# An antibody Fv against a Methanomicrobiales RNA-binding protein

The starting design is an antibody Fv that sits across a helix, strands and loops of an RNA-binding protein from Methanomicrobiales. All structures here are computed, and every change in binding is a prediction rather than a measurement. Numbering runs sequentially along each chain.

Target: MEKKKKMSDTAYHELKPTIWIGKHGVTDTIIDEIRLQVKTRDAIKIKWLSSIEINPQSIVKDSGTTLLQIRGRTMVIKKKENK

Starting design: VH: QVQLQESGPGLVAPSQSLSITCTVSGFSSTKFDVNWVRQPPGKGLEWLGMILSDGTKQYNSALKSRLSISKDNSKSQVFLKMNSLHTDDTARYYCARENNNVMQYWGQGTTVTVSS VL: DIVLTQSPASLSASVGETVTITCRASGNVEFFLAWYQQKQGKSPQLLVYYITNLADGVPSRFSGSGSGTQYSLKINSLQPDDFGSYYCQHYYDGDTFGGGTKLEIK

This is the structural model for those sequences.
Amino acid sequence: MEKKKKMSDTAYHELKPTIWIGKHGVTDTIIDEIRLQVKTRDAIKIKWLSSIEINPQSIVKDSGTTLLQIRGRTMVIKKKENK
Amino acid sequence: QVQLQESGPGLVAPSQSLSITCTVSGFSSTKFDVNWVRQPPGKGLEWLGMILSDGTKQYNSALKSRLSISKDNSKSQVFLKMNSLHTDDTARYYCARENNNVMQYWGQGTTVTVSS
Amino acid sequence: DIVLTQSPASLSASVGETVTITCRASGNVEFFLAWYQQKQGKSPQLLVYYITNLADGVPSRFSGSGSGTQYSLKINSLQPDDFGSYYCQHYYDGDTFGGGTKLEIK
């Protein structure tokens, strides 16, 4: 049985983070890791250190992804769709 | 696969400087973040410092005055320099490539002995 | 700086036993804690990151847990290949390794 093409809001809560943004903030290598992960996954969840500031809009712009959800210190993103 | 190889001098006299080169291979990006870790014989791991892809550096505060880390992205190399060596600096020195903030890929290490 | 204290410093156990190694932090490391395994004569290998996530290829008999200042690595059904040293590491606002735990098979 294949997983659904689109995820519901409930499915976002159950996603396990696969990218963590730590003391160095959003680095070039983090952006590259985002690009690699969204190629093979329907969506990914990012979590960040409570003591740092991030801009979710900058992350999706720099990685070429679409923002699906922001909650607390997490965000869910997916590969940008072709029109 | 991703590989790292340390290359160092082997034997160095006290008060001299240590230079070690880490060569990173096996991936398609020139962007890499590297940590340096050492291990004295029979002892635990000690973090020395790191350099990010963009050149940002961080050092172990206890060793900061003697350490310098640099990189050459075009050659996929990272360099560790330590000045004013003591016999206590005898250790196996590792470079490790960071992925997602953790040291996922480690080199074999190179042993440096500081002795007269 | 946050200091990591591992216990025990050494541990002997039989194949098939379950063992737990602890790592106590002097301050909150907020999920930024990893465990490494080092077999004699080899480089360290990542086992667990962000407290609970197993690195690729690590058997499910390894598990990490903890919060705040108290963290543990548990090895179920100990195998001969698990012999070696184990290190915790935080990367919250600096990098520090614990002192290590040497696991010896009886």
């Amino acid at each position: 049985m294949e997983k659904k093409k689109k995820m519901s809001d409930t499915a976002y809560h159950e996603l396990k983070p696969t990218i963590w943004i730590g003391k160095h903030g959003v680095t070039d290598t983090i952006i590259d890791e985002i690009r690699l992960q969204v190629k093979t996954r329907d969506a990914i969840k990012i979590k960040w250190l409570s003591s740092i500031e991030i801009n979710p809009q900058s992350i999706v712009k720099d990685s070429g992804t679409t923002l699906l959800q922001i909650r607390g210190r997490t965000m869910v993103i997916k590969k940008k769709e072709n029109k | 696969q991703v590989q790292l190889q340390e290359s160092g001098p082997g034997l160095v006299a006290p008060s001299q400087s240590l230079s070690i080169t880490c060569t990173v291979s096996g991936f398609s990006s020139t962007k890499f973040d590297v940590n340096w870790v050492r291990q004295p014989p029979g002892k635990g791991l000690e973090w020395l410092g790191m350099i990010l892809s963009d050149g940002t550096k961080q050092y172990n505060s206890a060793l900061k005055s003697r350490l310098s880390i640099s990189k050459d992205n075009s050659k996929s190399q990272v360099f560790l320099k330590m000045n004013s060596l003591h016999t206590d600096d005898t250790a196996r020195y590792y470079c490790a490539r960071e992925n997602n903030n953790v040291m996922q890929y480690w080199g074999q290490g190179t042993t440096v002995t500081v002795s007269s | 700086d946050i200091v990591l204290t591992q216990s025990p410093a050494s541990l002997s156990a039989s194949v098939g036993e379950t063992v737990t190694i602890t790592c106590r932090a002097s301050g909150n490391v907020e999920f930024f804690l990893a465990w490494y395994q080092q077999k004699q004569g080899k480089s360290p290998q990542l086992l667990v990151y962000y407290i609970t996530n197993l690195a690729d290829g690590v058997p499910s008999r390894f598990s990490g847990s903890g919060s705040g200042t108290q963290y543990s690595l548990k090895i179920n059904s100990l195998q001969p290949d698990d012999f070696g040293s184990y290190y915790c590491q935080h990367y919250y606002d600096g990098d520090t390794f614990g002192g290590g735990t040497k696991l010896e098979i009886k």

On the target's helix, heavy-chain Lys31 forms a salt bridge with Asp32, and heavy-chain Asp33 hydrogen-bonds to Thr29. CDR-H3 hydrogen-bonds to the backbone of target Thr18 and Trp20, while light-chain Tyr49 and Tyr50 lie against Trp20. CDR-H2 covers target His24, CDR-L3 meets Lys23, and CDR-L1 spans Lys47 to Ser50.

## The Lys47 strand and nearby loops

For the light-chain F31L design, we'd expect binding on par with the start. Phe31 rests against target Lys47, whereas leucine only grazes it, and CDR-H3 settles against Trp20. The ring seems dispensable, and the start remains the current lead.

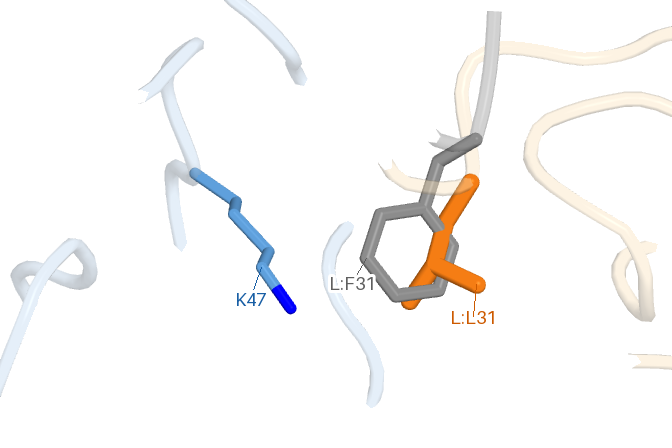
Light-chain F31L beside target Lys47, with the old side chain gray, the new one orange and target residues blue. Only one of the repeated predictions is pictured each time, with dashes for its possible hydrogen bonds; the discussion ignores those that don't recur across predictions.

Heavy-chain Q58L is predicted to reduce affinity sharply. Gln58 only brushes target Lys23 and His24, yet the leucine design cannot be placed reliably. Those slight contacts explain little, though this polar edge may need a hydrogen-bonding group.

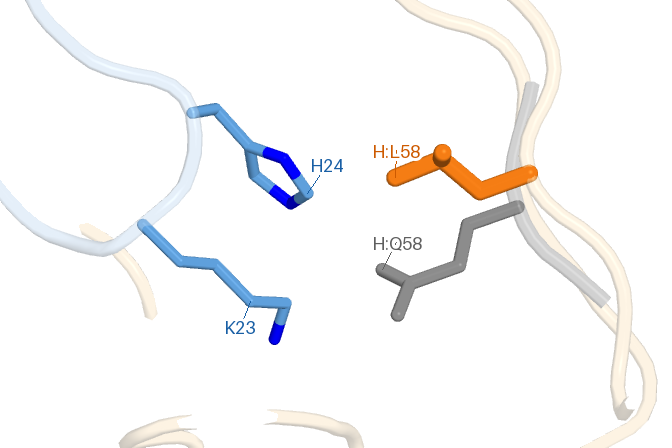
Heavy-chain Q58L near target Lys23 and His24.

With light-chain E30N, the modelled interaction is greatly weakened. Glu30 hydrogen-bonds to both the side chain and backbone of target Ser50; with asparagine, no dependable binding mode emerges. Shorter and uncharged, it probably cannot hold this loop.

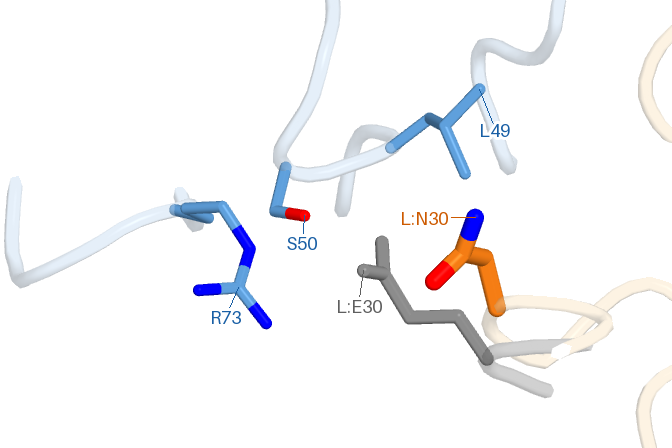
Light-chain E30N, laid onto the earlier design's pose, with target Leu49, Ser50 and Arg73.

## The Trp20 face and its flanks

Light-chain Y49W loses predicted strength against the current lead. This framework tyrosine lies against target Trp20, and the tryptophan design has no well-defined placement. The larger ring may crowd the site.

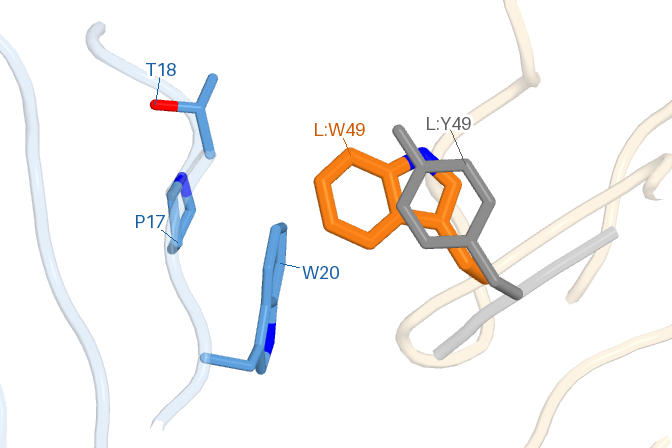
Light-chain Y49W with target Pro17, Thr18 and Trp20.

For heavy-chain F32L with light-chain F32Y and Y49K, we'd expect roughly unchanged binding. Light-chain Tyr32 keeps the contact with target Leu49 and adds hydrogen bonds to the Ile21 and Gly22 backbone. However, light-chain Lys49 gives up Trp20, and heavy-chain Leu32 loses a faint touch on Thr29. Gains and losses may cancel, and none of these changes is kept.

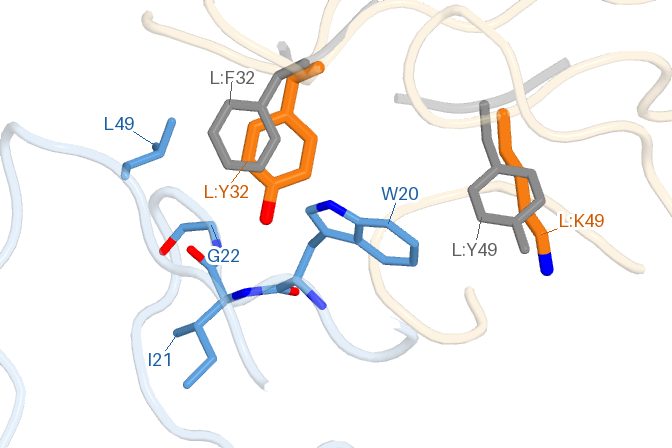
Light-chain F32Y and Y49K with target Trp20, Ile21, Gly22 and Leu49.

Heavy-chain D33Y with light-chain F31Y and D93L is computed to lower affinity severely, and the complex becomes uncertain. Previously, Asp33 hydrogen-bonds to target Thr29, Phe31 leans on Lys47, and Asp93 skims Lys23. Putting a bulky ring in place of that hydrogen bond is a plausible cause, but the changes cannot be separated.

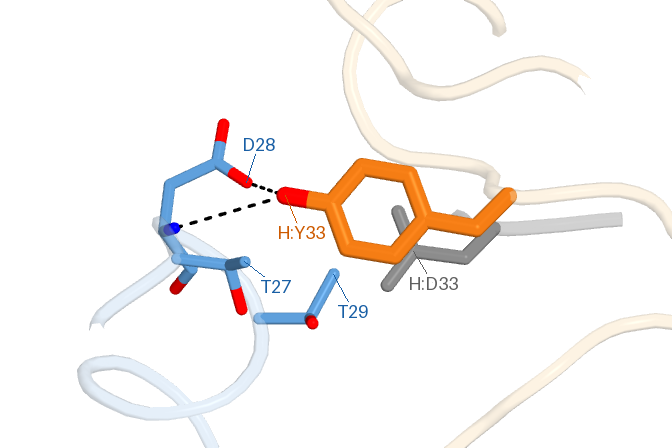
Heavy-chain D33Y with target Thr27, Asp28 and Thr29.

With light-chain Y91W, the predicted interaction is weakened. Tyr91 scarcely reaches target Lys23, and the tryptophan design finds no convincing placement. So faint a contact doesn't explain the loss; perhaps the extra bulk disturbs neighboring loops.

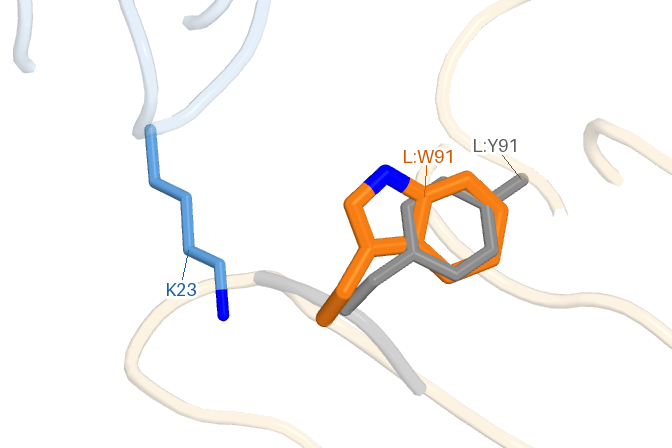
Light-chain Y91W near target Lys23.

Light-chain F32H keeps about the predicted strength of the current lead. Histidine rests on target Leu49 as phenylalanine does, suggesting a polar ring is tolerated. Elsewhere, heavy-chain Ser53 gains a hydrogen bond to target Asp28, and light-chain Glu30 fits less snugly against Ser50. The lead is unchanged.

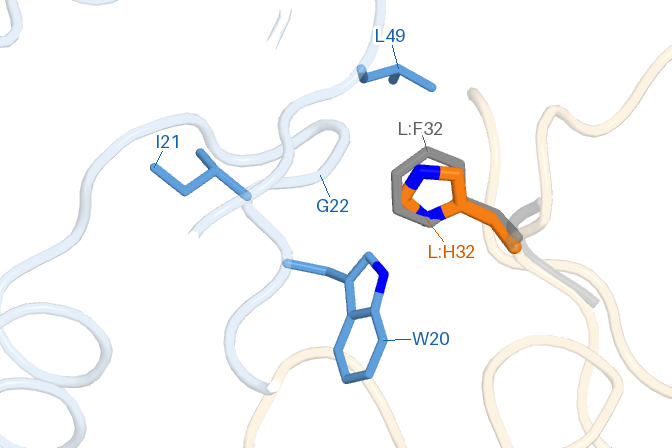
Light-chain F32H with target Trp20, Ile21, Gly22 and Leu49.

## The Lys23 loop and the helix

For light-chain G94S, we'd expect stronger binding, and this design becomes the current lead. Glycine and serine both make only glancing contact with target Lys23, so the contacts don't account for the gain. Serine may steady CDR-L3 by restricting its backbone.

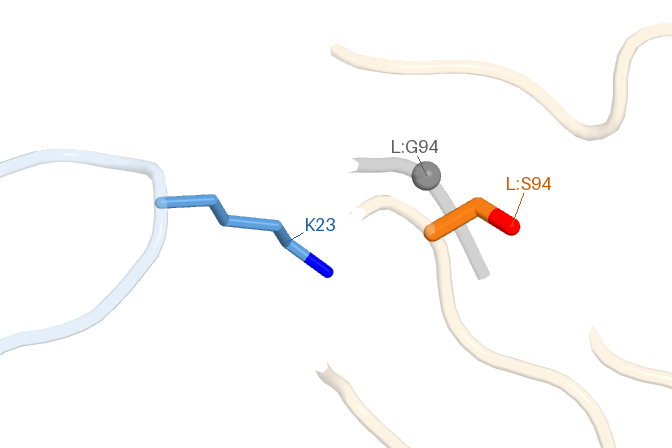
Light-chain G94S near target Lys23.

Heavy-chain D33T with light-chain F31P and Y91F is predicted to cut affinity drastically. The original residues meet target Thr29, Lys47 and, faintly, Lys23, but the new complex cannot be modelled with confidence. Threonine may fail to replace the aspartate's hydrogen bond, or proline may distort CDR-L1.

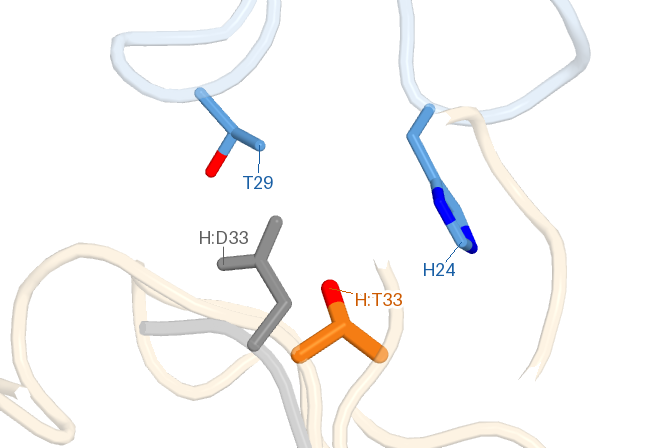
Heavy-chain D33T with target His24 and Thr29.

With heavy-chain F32R, the computed interaction is weakened. Phe32 hardly meets target Thr29, while arginine forms a salt bridge with Glu33, and heavy-chain Ser53 gains a hydrogen bond to Thr29. But heavy-chain Asp33 loses its close fit against Thr29, and heavy-chain Asn100 loses its hydrogen bond to the Trp20 backbone. The new ion pair apparently doesn't repay that disruption.

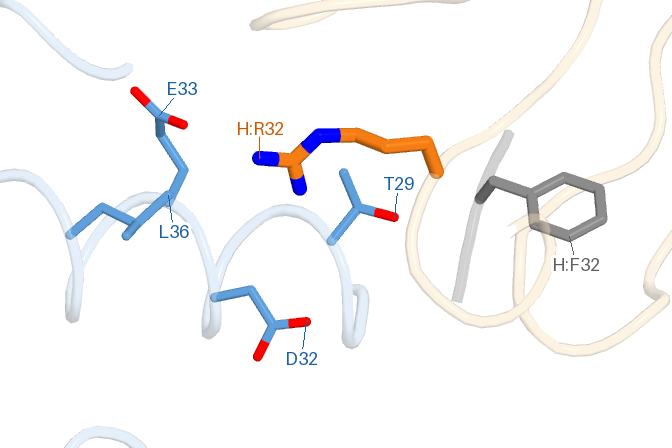
Heavy-chain F32R with target Thr29, Asp32, Glu33 and Leu36.

## The strand from Ile19 to Ile21

Heavy-chain N100L gains predicted strength and is carried forward alongside light-chain G94S. Asparagine hydrogen-bonds to the backbone of target Thr18 and Trp20; leucine instead nestles against Ile19, Trp20 and Glu33. Light-chain Phe31 also picks up target Trp20 and Trp48, though light-chain Phe32 slips off Trp20. Covering this largely nonpolar patch between strand and helix seems worth more than the hydrogen bonds.

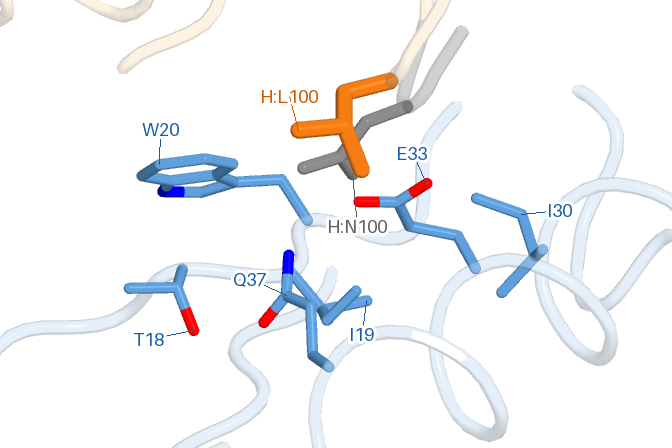
Heavy-chain N100L with target Thr18, Ile19, Trp20, Ile30, Glu33 and Gln37.

For light-chain Y50W, we'd expect much weaker binding than the current lead's. Tyrosine lies against target Trp20, and tryptophan adds Ile19 and a hydrogen bond to the Trp20 backbone. However, heavy-chain Leu100 now meets target Thr29 and Ile30, and heavy-chain Lys31 loses its salt bridge with Asp32. The larger ring may shift the whole Fv, spoiling the fit on the helix.

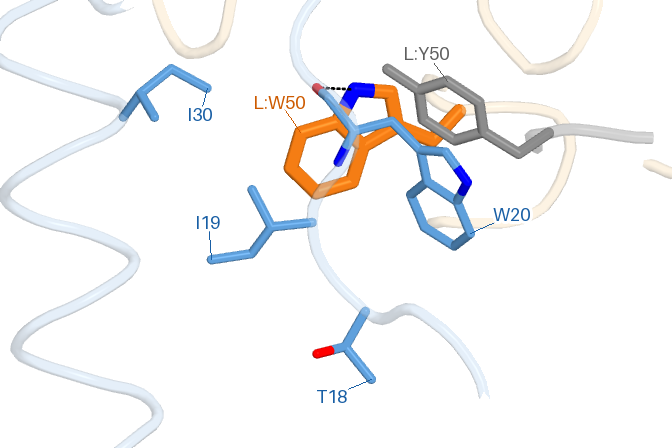
Light-chain Y50W with target Thr18, Ile19, Trp20 and Ile30.

Light-chain F31Q, F32Y and Y91F together are predicted to enhance affinity, and all three enter the current lead. Gln31 gives up target Trp20 and Trp48 and only grazes Lys47. Tyr32 keeps Ile21, Gly22 and Leu49, adds Trp20, and hydrogen-bonds to the Ile21 and Leu49 backbone. Phe91 is as marginal to Lys23 as its predecessor, while heavy-chain Gln58 gains a hydrogen bond to target His24. The tyrosine hydroxyl is an attractive explanation, but it isn't tested alone, and its earlier combination was neutral.

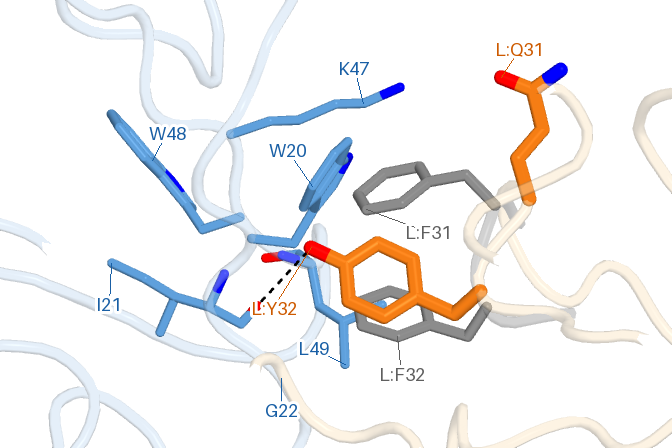
Light-chain F32Y and F31Q with target Trp20, Ile21, Gly22, Lys47, Trp48 and Leu49.

With heavy-chain L100N and light-chain Y32F and S94T, the modelled interaction is greatly weakened. Asn100 regains its backbone hydrogen bonds and still touches target Ile19 and Trp20, but leaves Glu33. Phe32 stays well packed without the hydroxyl's hydrogen bonds, Thr94 remains peripheral to Lys23, and heavy-chain Gln58 loses a hydrogen bond to that lysine. The two reversions plausibly matter, although threonine could contribute too.

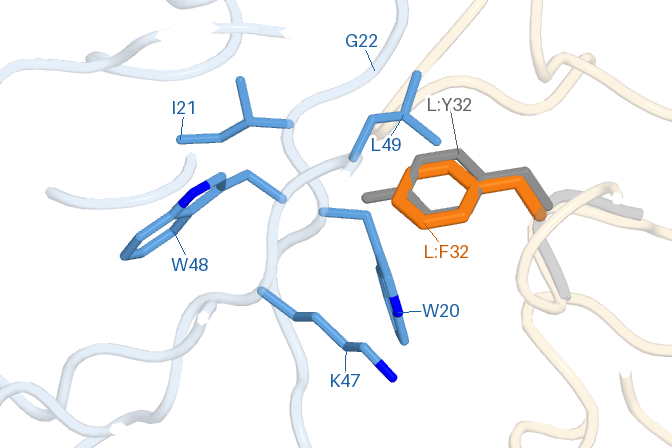
Light-chain Y32F with target Trp20, Ile21, Gly22, Lys47, Trp48 and Leu49.

## The whole interface

The best design carries heavy-chain N100L and light-chain F31Q, F32Y, Y91F and G94S. Its interface is modelled with confidence, and its predicted binding is far stronger than the start's.

Final design: VH: QVQLQESGPGLVAPSQSLSITCTVSGFSSTKFDVNWVRQPPGKGLEWLGMILSDGTKQYNSALKSRLSISKDNSKSQVFLKMNSLHTDDTARYYCARENLNVMQYWGQGTTVTVSS VL: DIVLTQSPASLSASVGETVTITCRASGNVEQYLAWYQQKQGKSPQLLVYYITNLADGVPSRFSGSGSGTQYSLKINSLQPDDFGSYYCQHFYDSDTFGGGTKLEIK

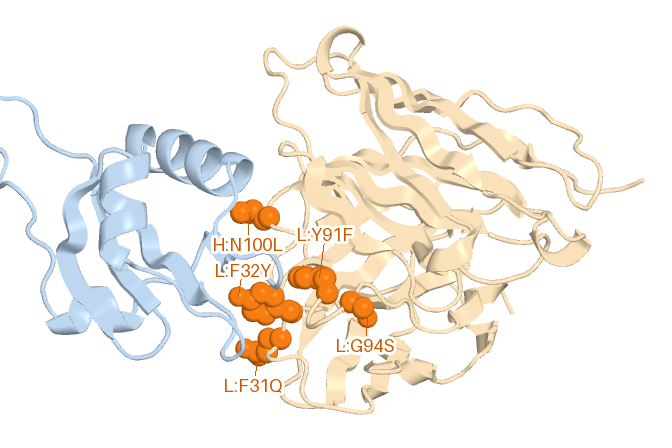
The final complex, with the target pale blue, the binder pale orange and the changed side chains as orange spheres.

The predictions favor nonpolar cover around target Ile19 and Trp20, supplied by heavy-chain Leu100 and light-chain Tyr49 and Tyr50. Light-chain position 32 suits a ring against target Leu49, probably tyrosine for its backbone hydrogen bonds. Serine is preferred to glycine at light-chain position 94, and position 31 of that chain needs no ring.

Around this center, the predictions favor retaining polar partners: light-chain Glu30 for target Ser50 and Arg73, and heavy-chain Gln58 for Lys23 and His24. Heavy-chain Lys31 and Asp33 also seem worth keeping on the helix, though neither is changed alone. The computed results argue against tryptophan at light-chain positions 49, 50 and 91, against arginine at heavy-chain position 32, and against gaining a local contact at the expense of the fit elsewhere.